A binder to the CUB domain of mouse low-density lipoprotein receptor-related protein 12 has to satisfy two kinds of chemistry at one site. Leucines, valines and aromatic rings offer nonpolar surface to cover, but among them lie lysines, arginines and carboxylates that are costly to remove from water without a polar partner. The binder examined here is an antibody Fv. Its structures and rankings all come from computation, with no laboratory measurement behind them.

Target sequence: CGQWLKYFYGTFNSPNYPDFYPPGSNCTWLIDTGDHRKVILRFTDFKLDGTGYGDYVKIYDGLEENPRKLLRVLTAFDSHAPLTVVSSSGQIRVHFCADKVNAARGFNATYQVD

Starting Fv: VH: EVKLEESGGGLVQPGGSMKLSCAASGFIISHFNMDWVRQSPEKGLEWVAEILEQEFGFAIHYAESVKGRFTVSRDDSKSSVYLQMNSLRAEDTGIYYCSGLVSDYWGQGTLVTVSA VL: QVVLTQSPGIMSASPGEKVTITCSASSSVDSMYWFQQKPGTSPKLWIYSTSNLASGVPARFRGSGSGTSYSLTISRMEAEDAATYYCQQISDDTITFGGGTKLEIK

In silico complex, binder last:
Amino acid sequence: CGQWLKYFYGTFNSPNYPDFYPPGSNCTWLIDTGDHRKVILRFTDFKLDGTGYGDYVKIYDGLEENPRKLLRVLTAFDSHAPLTVVSSSGQIRVHFCADKVNAARGFNATYQVD
Amino acid sequence: EVKLEESGGGLVQPGGSMKLSCAASGFIISHFNMDWVRQSPEKGLEWVAEILEQEFGFAIHYAESVKGRFTVSRDDSKSSVYLQMNSLRAEDTGIYYCSGLVSDYWGQGTLVTVSA
Amino acid sequence: QVVLTQSPGIMSASPGEKVTITCSASSSVDSMYWFQQKPGTSPKLWIYSTSNLASGVPARFRGSGSGTSYSLTISRMEAEDAATYYCQQISDDTITFGGGTKLEIK
């Protein structure tokens, strides 16, 4: 699961959203707009399972999984307010990983260039 | 509830050794990079060491001021991070925090006092 | 290694006043992070990657800058904003903090 997203705006969600995501999900979304403007990523709904503590979303500035470009790590404890993350360029990497124990409804996200 | 809890601090003489522990509960640290940050009135916050998660090969980096004297390690099966401090100096005195930095998890800190 | 110099070291502001805290880097960095700390508590991530507000941070806060010059701005000072603010940079193999700016309410 996951996508390459190349338009200057778009929407994506966890598998099965708004139903529960599959346990063991491992999904990557690569936002590469071809534009130098910053990408505004907004999670409009966000709910991860806290049981077992193995579910997360990691957000990187750019397309590489680079530890020096990590913008945010989201877990079950981040599941409430609208969440907005702004890149430094037209590129963002979003990685969703779920453990094999329990699930929740996941997330819905939108993005646009600034 | 996510908690990081540092322990092992105390009073130690210059040249001595001490091992700090950081125990995590409420999350699995194997997916997180982990850091030690210390604080003193004179210097404020000072980064000490990091150990990256397994996906990044457990890469380790140290502040120049502690290279060769301090060793960071992690045991993900015990949800724990450690800082072995050797050849301690007065300037190592401070509150030592275990932190995920970008993930914004911080412990309460443990006090290390290096004094004759 | 990159040295971060914060200015001012200490400042006071009246309620409603605009506040600007600056952080200068000894060489160009890609982004800047800011932490807030109140006495007796652990630091909190306040602004990440230059301009992103951390969870729960009021909209009156703004981060900006590039290269060697970065700033944290409060559009209208409130009493709860009194704290010490630290800037932080992350490079390939080092992390450094600024010396801090203590912000007091008048």
């Amino acid at each position: 699961c996951g996508q390459w997203l190349k338009y200057f705006y778009g929407t994506f969600n966890s598998p099965n959203y708004p139903d529960f995501y599959p346990p063991g999900s491992n999904c990557t979304w690569l936002i590469d707009t071809g534009d130098h403007r910053k990408v505004i990523l907004r999670f409009t709904d966000f709910k991860l399972d806290g049981t077992g503590y193995g579910d997360y979303v990691k957000i990187y500035d750019g397309l590489e999984e680079n530890p020096r470009k990590l913008l945010r790590v989201l877990t079950a404890f981040d599941s409430h307010a609208p969440l907005t993350v702004v890149s430094s360029s037209g590129q963002i990497r979003v990685h969703f990983c779920a453990d094999k124990v329990n699930a929740a409804r996941g997330f819905n996200a939108t993005y646009q260039v600034d | 509830e996510v908690k990081l809890e540092e322990s092992g601090g105390g009073l130690v003489q210059p040249g001595g050794s001490m091992k700090l522990s950081c125990a995590a509960s409420g999350f699995i640290i194997s997916h997180f990079n982990m850091d030690w940050v210390r604080q003193s009135p004179e210097k404020g916050l000072e980064w000490v060491a990091e150990i990256l998660e397994q996906e990044f090969g457990f890469a380790i980096h140290y502040a120049e001021s502690v290279k060769g004297r301090f060793t960071v390690s992690r045991d993900d099966s015990k949800s724990s991070v450690y800082l072995q401090m050797n050849s301690l100096r007065a300037e190592d005195t401070g509150i030592y925090y275990c932190s995920g930095l970008v993930s914004d998890y911080w412990g309460q800190g443990t006090l290390v006092t290096v004094s004759a | 290694q990159v040295v971060l110099t914060q200015s001012p070291g200490i400042m006071s502001a009246s309620p409603g006043e605009k506040v600007t805290i600056t952080c200068s880097a000894s060489s160009s960095v890609d982004s800047m992070y800011w932490f807030q700390q109140k006495p007796g508590t652990s630091p909190k991530l306040w602004i990440y990657s230059t301009s992103n507000l951390a969870s729960g941070v009021p909209a009156r806060f703004r981060g900006s800058g590039s290269g060697t010059s970065y700033s944290l701005t409060i559009s209208r000072m409130e009493a709860e904003d009194a704290a010490t603010y630290y800037c932080q940079q992350i490079s390939d193999d080092t992390i450094t903090f600024g010396g801090g700016t203590k912000l007091e309410i008048k």

Numbering runs sequentially along each chain. Binder residues are labelled heavy or light, and unlabelled residues belong to the target. Each mutant is compared with its parent, the best design so far.

At the start, CDR-H1 lies against target Y53, Y56 and V73, while CDR-H2 forms salt bridges with K58 and R68. The light chain meets R68 and K69 through CDR-L3 and CDR-L1, and covers L71, R72, V85 and V86 with CDR-L2 and the adjoining framework.

## Heavy 27 and 31, light 52 and 55

The mutant heavy F27I + heavy H31Y + light N52I + light S55Q ranks far lower than the starting design. Heavy Y31 spreads across more of the target and hydrogen bonds to the backbone of Y53 and G54, but the bond from its own backbone to K58 is gone. Light I52 cannot keep the asparagine's bond to the V86 backbone, light Q55 loses R72, and heavy 27 stays peripheral. Broader packing apparently fails to repay these losses, although no single replacement can be blamed.

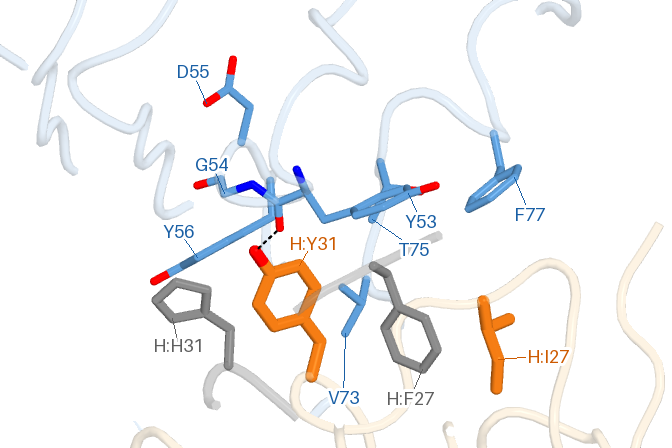
Heavy H31Y + heavy F27I near target Y53, G54, Y56, V73 and F77, with old side chains gray, new ones orange and target residues blue. Here and below, any dashes link polar atoms that lie close in one sampled model; the text follows the consensus of the predictions, so the two can differ.

## Heavy 27 and 105

With heavy F27Y + heavy Y105F, the ranking is essentially unchanged. Heavy Y27 settles against Y53, which the phenylalanine only grazes, while heavy 105 gives up its faint contact with T75 and F77. CDR-H1 gains contacts around Y53 as the light chain releases R72, so gains and losses may cancel.

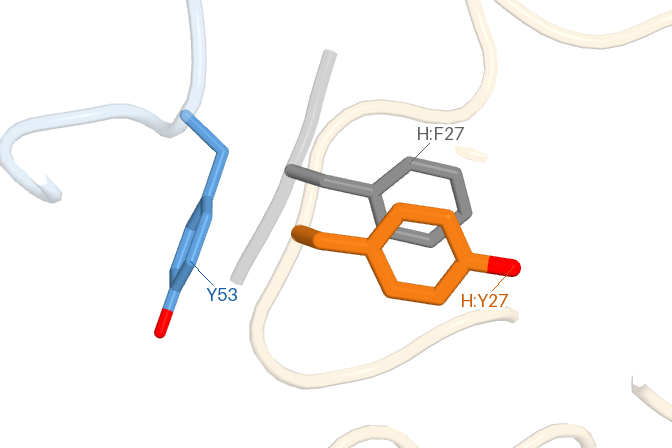
Heavy F27Y beside target Y53.

## Light 48 and 91

Light Y48N + light S91P ranks lower. The framework tyrosine lies across both L71 and R72, whereas the smaller asparagine holds only L71, albeit with a new hydrogen bond to its backbone. In CDR-L3, proline at light 91 loses the backbone hydrogen bond to R68, perhaps by constraining the loop. Either loss could account for the decline.

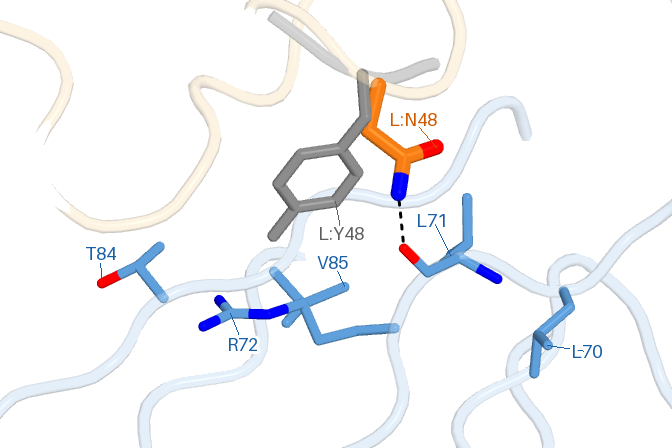
Light Y48N with target L70, L71, R72, T84 and V85.

## Heavy 28, light 31, 32 and 52

The combination heavy I28T + light S31L + light M32I + light N52I also ranks lower. Heavy T28 still rests on Y53, and the two CDR-L1 positions have little contact before or after. The clearest change is at light 52, where isoleucine stays against V86 but has no amide to bond with its backbone. That loss is a plausible cause, though it is not isolated.

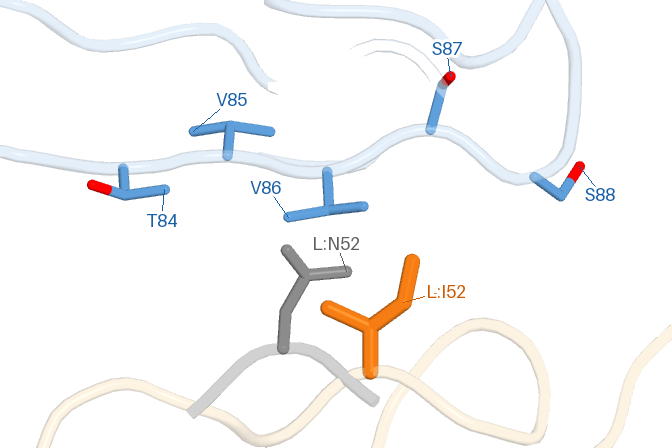
Light N52I beside target T84 through S88.

## Heavy 31 and 102

Heavy H31V + heavy V102M ranks level with the parent. Valine at heavy 31 preserves the packing on Y56 without the backbone bond to K58, and methionine in CDR-H3, despite its length, makes less contact with L70. In this combination, at least, the K58 backbone bond appears dispensable.

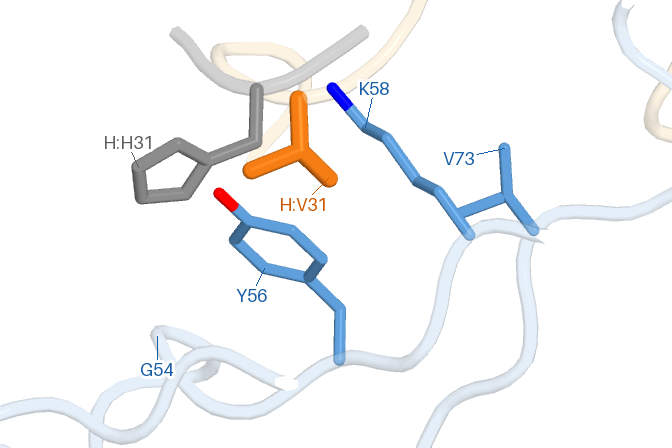
Heavy H31V among target G54, Y56, K58 and V73.

## Heavy 55 and light 92

The pair heavy E55N + light D92E ranks higher and becomes the parent. Glutamate at heavy 55, in CDR-H2, holds a negative charge close to target E65; the shorter, neutral asparagine only brushes E65 and Y56. Light 92 bonds to R68 through its backbone with either side chain. Withdrawing the long acidic side chain from E65 is the likelier explanation, but this mutant alone cannot separate the two.

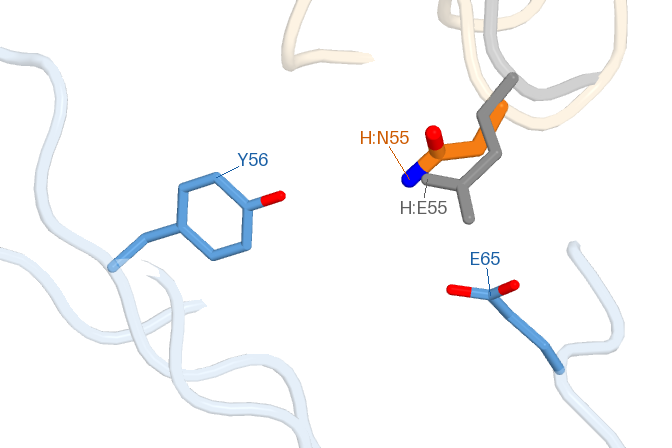
Heavy E55N near target Y56 and E65.

## Heavy 31

On its own, heavy H31M ranks far lower. Methionine retains both the Y56 packing and the backbone bond to K58, and adds G54, so its own contacts do not explain the fall. Farther away, heavy V102 leaves L70 and light S55 leaves R72, suggesting that a flexible chain in place of the ring may alter how the Fv sits.

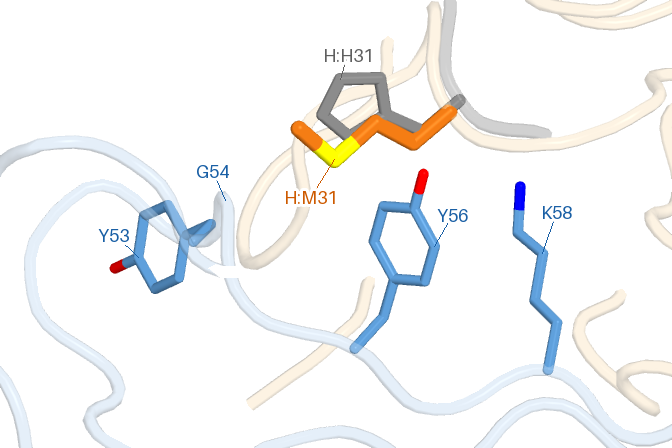
Heavy H31M with target Y53, G54, Y56 and K58.

## Heavy 55 and 105, light 49 and 90

No clear change in rank follows heavy N55L + heavy Y105W + light S49D + light I90M. Heavy L55 packs against E65, heavy W105 reaches V73 and T75, and light M90 stays on R68. Light D49 packs against L71 but brings a carboxylate close to D61, and light chain contacts with R72 lapse. These costs may offset the added nonpolar contact.

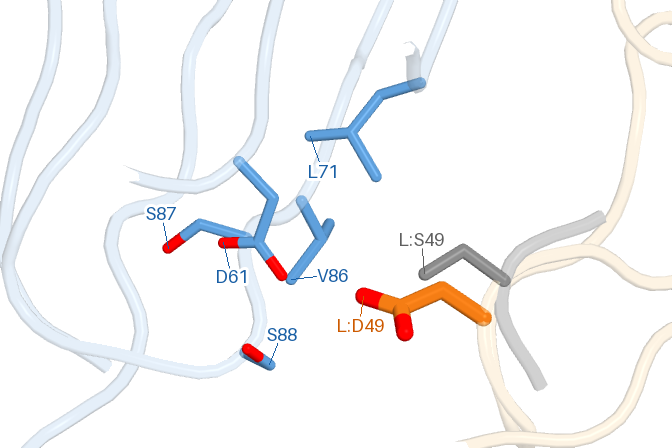
Light S49D near target D61, L71 and V86.

## Light 52 and 94

Light N52V + light T94V ranks far lower. Light V52 touches K38, V86 and S88 but lacks the hydrogen bond to the V86 backbone, while light 94 loses only a marginal contact with R68. The whole Fv shifts, and heavy chain packing on F77 and L70 disappears. Together with the isoleucine mutants, this suggests that light N52 helps fix the orientation, although each of these mutants carries other replacements.

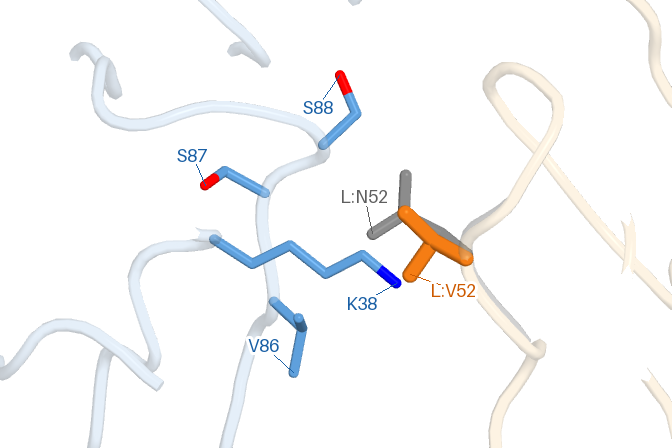
Light N52V near target K38, V86, S87 and S88, with the old binder superimposed on the new pose.

## Light 48 and 90

Introducing two acids, light Y48E + light I90E, sends the ranking far lower. Light E48 forms a salt bridge with R72 but abandons the tyrosine's packing on L71, and light E90 lies against R68 without forming one. The heavy chain also loses contacts with F77, L70 and K58. Charge pairing with exposed arginines seems a poor substitute for the original nonpolar surfaces.

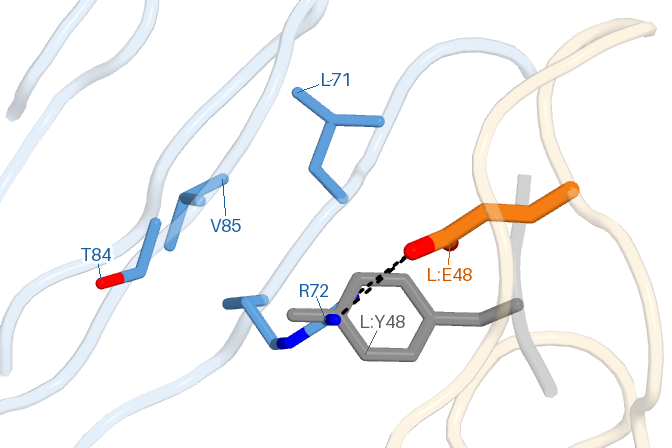
Light Y48E with target L71, R72, T84 and V85.

## Light 92

The reversion light E92D ranks about the same as the parent, which keeps its glutamate. Both acids bond to R68 through the backbone, where side chain length should matter little. The result points to heavy E55N as the source of the earlier gain.

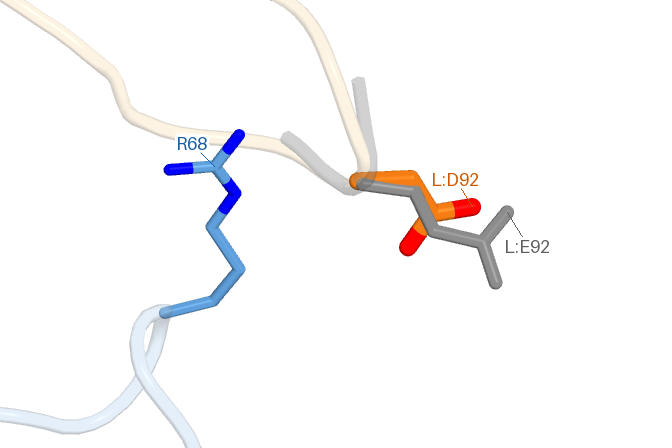
Light E92D beside target R68.

## Heavy 105 and light 55

Heavy Y105R + light S55N leaves the ranking where it is. Arginine, like tyrosine, only skims T75 from the end of CDR-H3. Light N55 exchanges the serine's hydrogen bond to R72 for glancing contact with R72 and H80, further evidence that this bond contributes little.

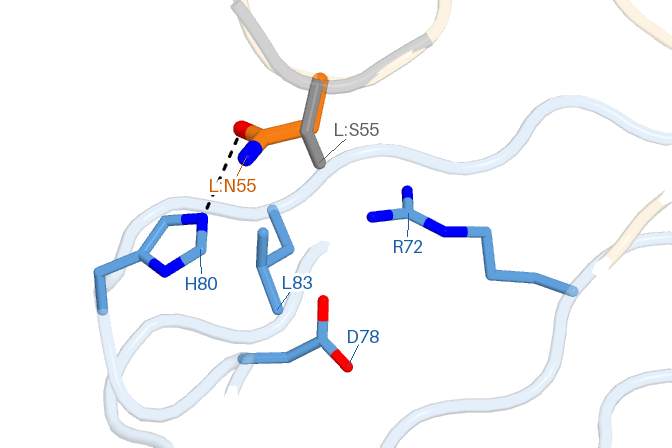
Light S55N near target R72, D78, H80 and L83.

## Heavy 26 and 105

The mutant heavy G26F + heavy Y105T ranks neither higher nor lower. The new ring in CDR-H1 lies against Y53 and F77, which glycine scarcely reaches, while heavy T105 has no lasting contact. Since heavy 105 tolerates very different residues, the simplest reading is that extra aromatic packing at this edge adds little.

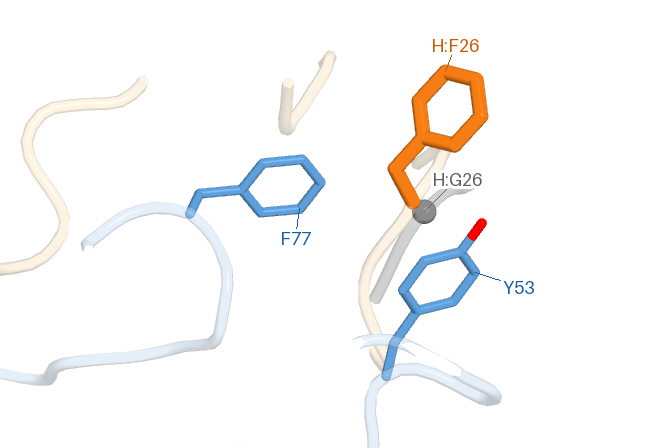
Heavy G26F with target Y53 and F77.

## Light 90

The single replacement light I90K ranks higher and is carried forward. Isoleucine in CDR-L3 packs against R68, whereas lysine, which shares the arginine's charge, hardly meets it. The local contacts therefore do not explain the gain. It may be indirect, since heavy F32 now packs against Y56 and K58, and light Y48 hydrogen bonds to R72.

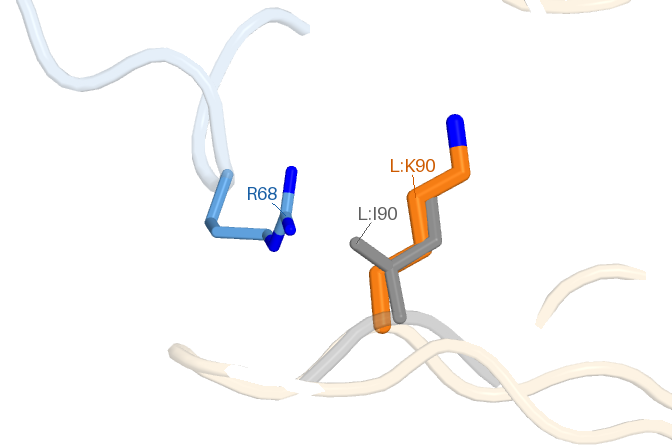
Light I90K beside target R68.

## Heavy 32, 53 and 102, light 51

Heavy F32H + heavy E53D + heavy V102A + light S51T ranks higher again and becomes the parent. Heavy H32 keeps Y56 and K58 while releasing V73, heavy D53 preserves the K58 salt bridge, and heavy A102 still meets L70. Light T51 remains marginal, near K38 and V86. Heavy N55 gains a hydrogen bond to E65 as light Y48 loses its bond to R72. Smaller side chains may let the heavy loops fit more closely, but the credit belongs to the set.

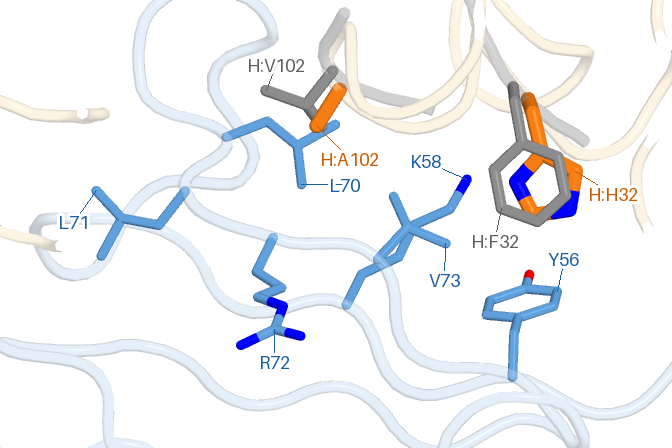
Heavy F32H + heavy V102A with target Y56, K58 and L70 through V73.

## Heavy 55

With heavy N55D, the ranking holds steady, and the parent keeps asparagine. The hydrogen bond to E65 gives way to a close pair of like charges, with no evident penalty. Charge alone thus seems insufficient to explain why glutamate is disfavored here; its longer reach, or the different surrounding residues, may matter.

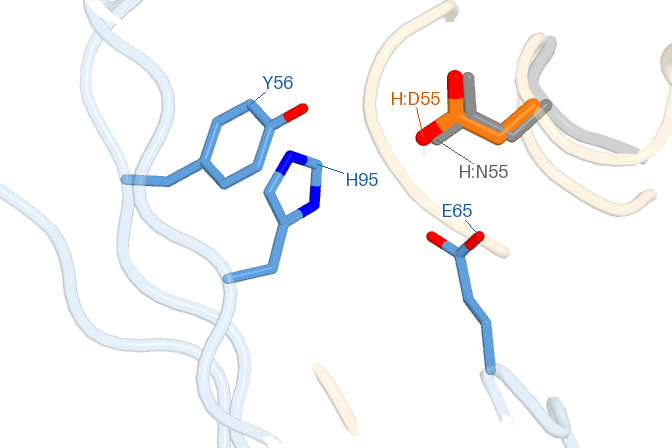
Heavy N55D near target Y56, E65 and H95.

## Heavy 53 and light 90

Heavy D53E + light K90L ranks far lower. The salt bridge to K58 survives, and leucine at light 90 touches R68 as little as lysine does. However, heavy H32 comes away from Y56 and K58, and heavy N55 loses its bond to E65. The longer acid may displace the heavy loops, or removing the lysine may undo its earlier benefit; the two cannot be distinguished here.

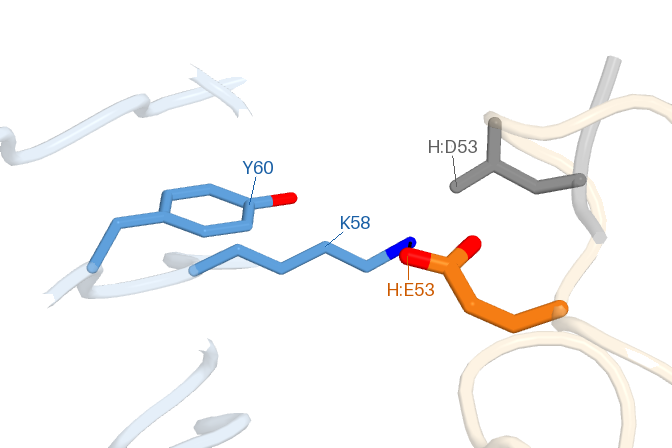
Heavy D53E with target K58 and Y60.

## What the site favors

The best design carries heavy F32H + heavy E53D + heavy E55N + heavy V102A + light S51T + light I90K + light D92E. It ranks far higher than the start, and its interface is predicted with confidence.

Final Fv: VH: EVKLEESGGGLVQPGGSMKLSCAASGFIISHHNMDWVRQSPEKGLEWVAEILDQNFGFAIHYAESVKGRFTVSRDDSKSSVYLQMNSLRAEDTGIYYCSGLASDYWGQGTLVTVSA VL: QVVLTQSPGIMSASPGEKVTITCSASSSVDSMYWFQQKPGTSPKLWIYSTTNLASGVPARFRGSGSGTSYSLTISRMEAEDAATYYCQQKSEDTITFGGGTKLEIK

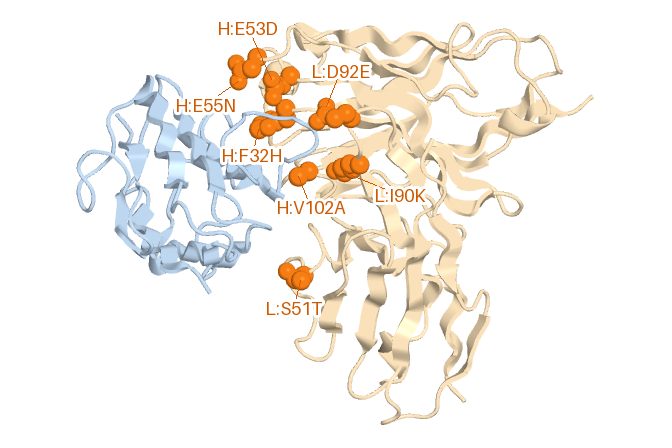
The final complex, with the target pale blue, the binder pale orange and side chains that differ from the start as orange spheres.

On the heavy chain, the predictions favor compact residues around target Y56, K58 and L70. Histidines at heavy 31 and 32, aspartate at heavy 53 and alanine at heavy 102 work as a set. Facing E65, heavy 55 does better with asparagine than with glutamate, and it tolerates aspartate. Heavy E50 and light D30 supply salt bridges to R68 and K69, although neither is tested by replacement.

On the light chain, the predictions favor tyrosine at light 48 across L71 and R72, asparagine at light 52 to bond with the V86 backbone, and lysine at light 90, with the light 91 backbone free to engage R68.

The clearest thing to avoid is methionine at heavy 31. Mutants with several replacements also argue against tyrosine there, nonpolar residues at light 52, smaller polar residues at light 48 and proline at light 91. Added bulk at heavy 26, 27 or 105 brings no evident return, so predicted binding at this site appears to depend more on the fit of the central side chains than on a wider contact area.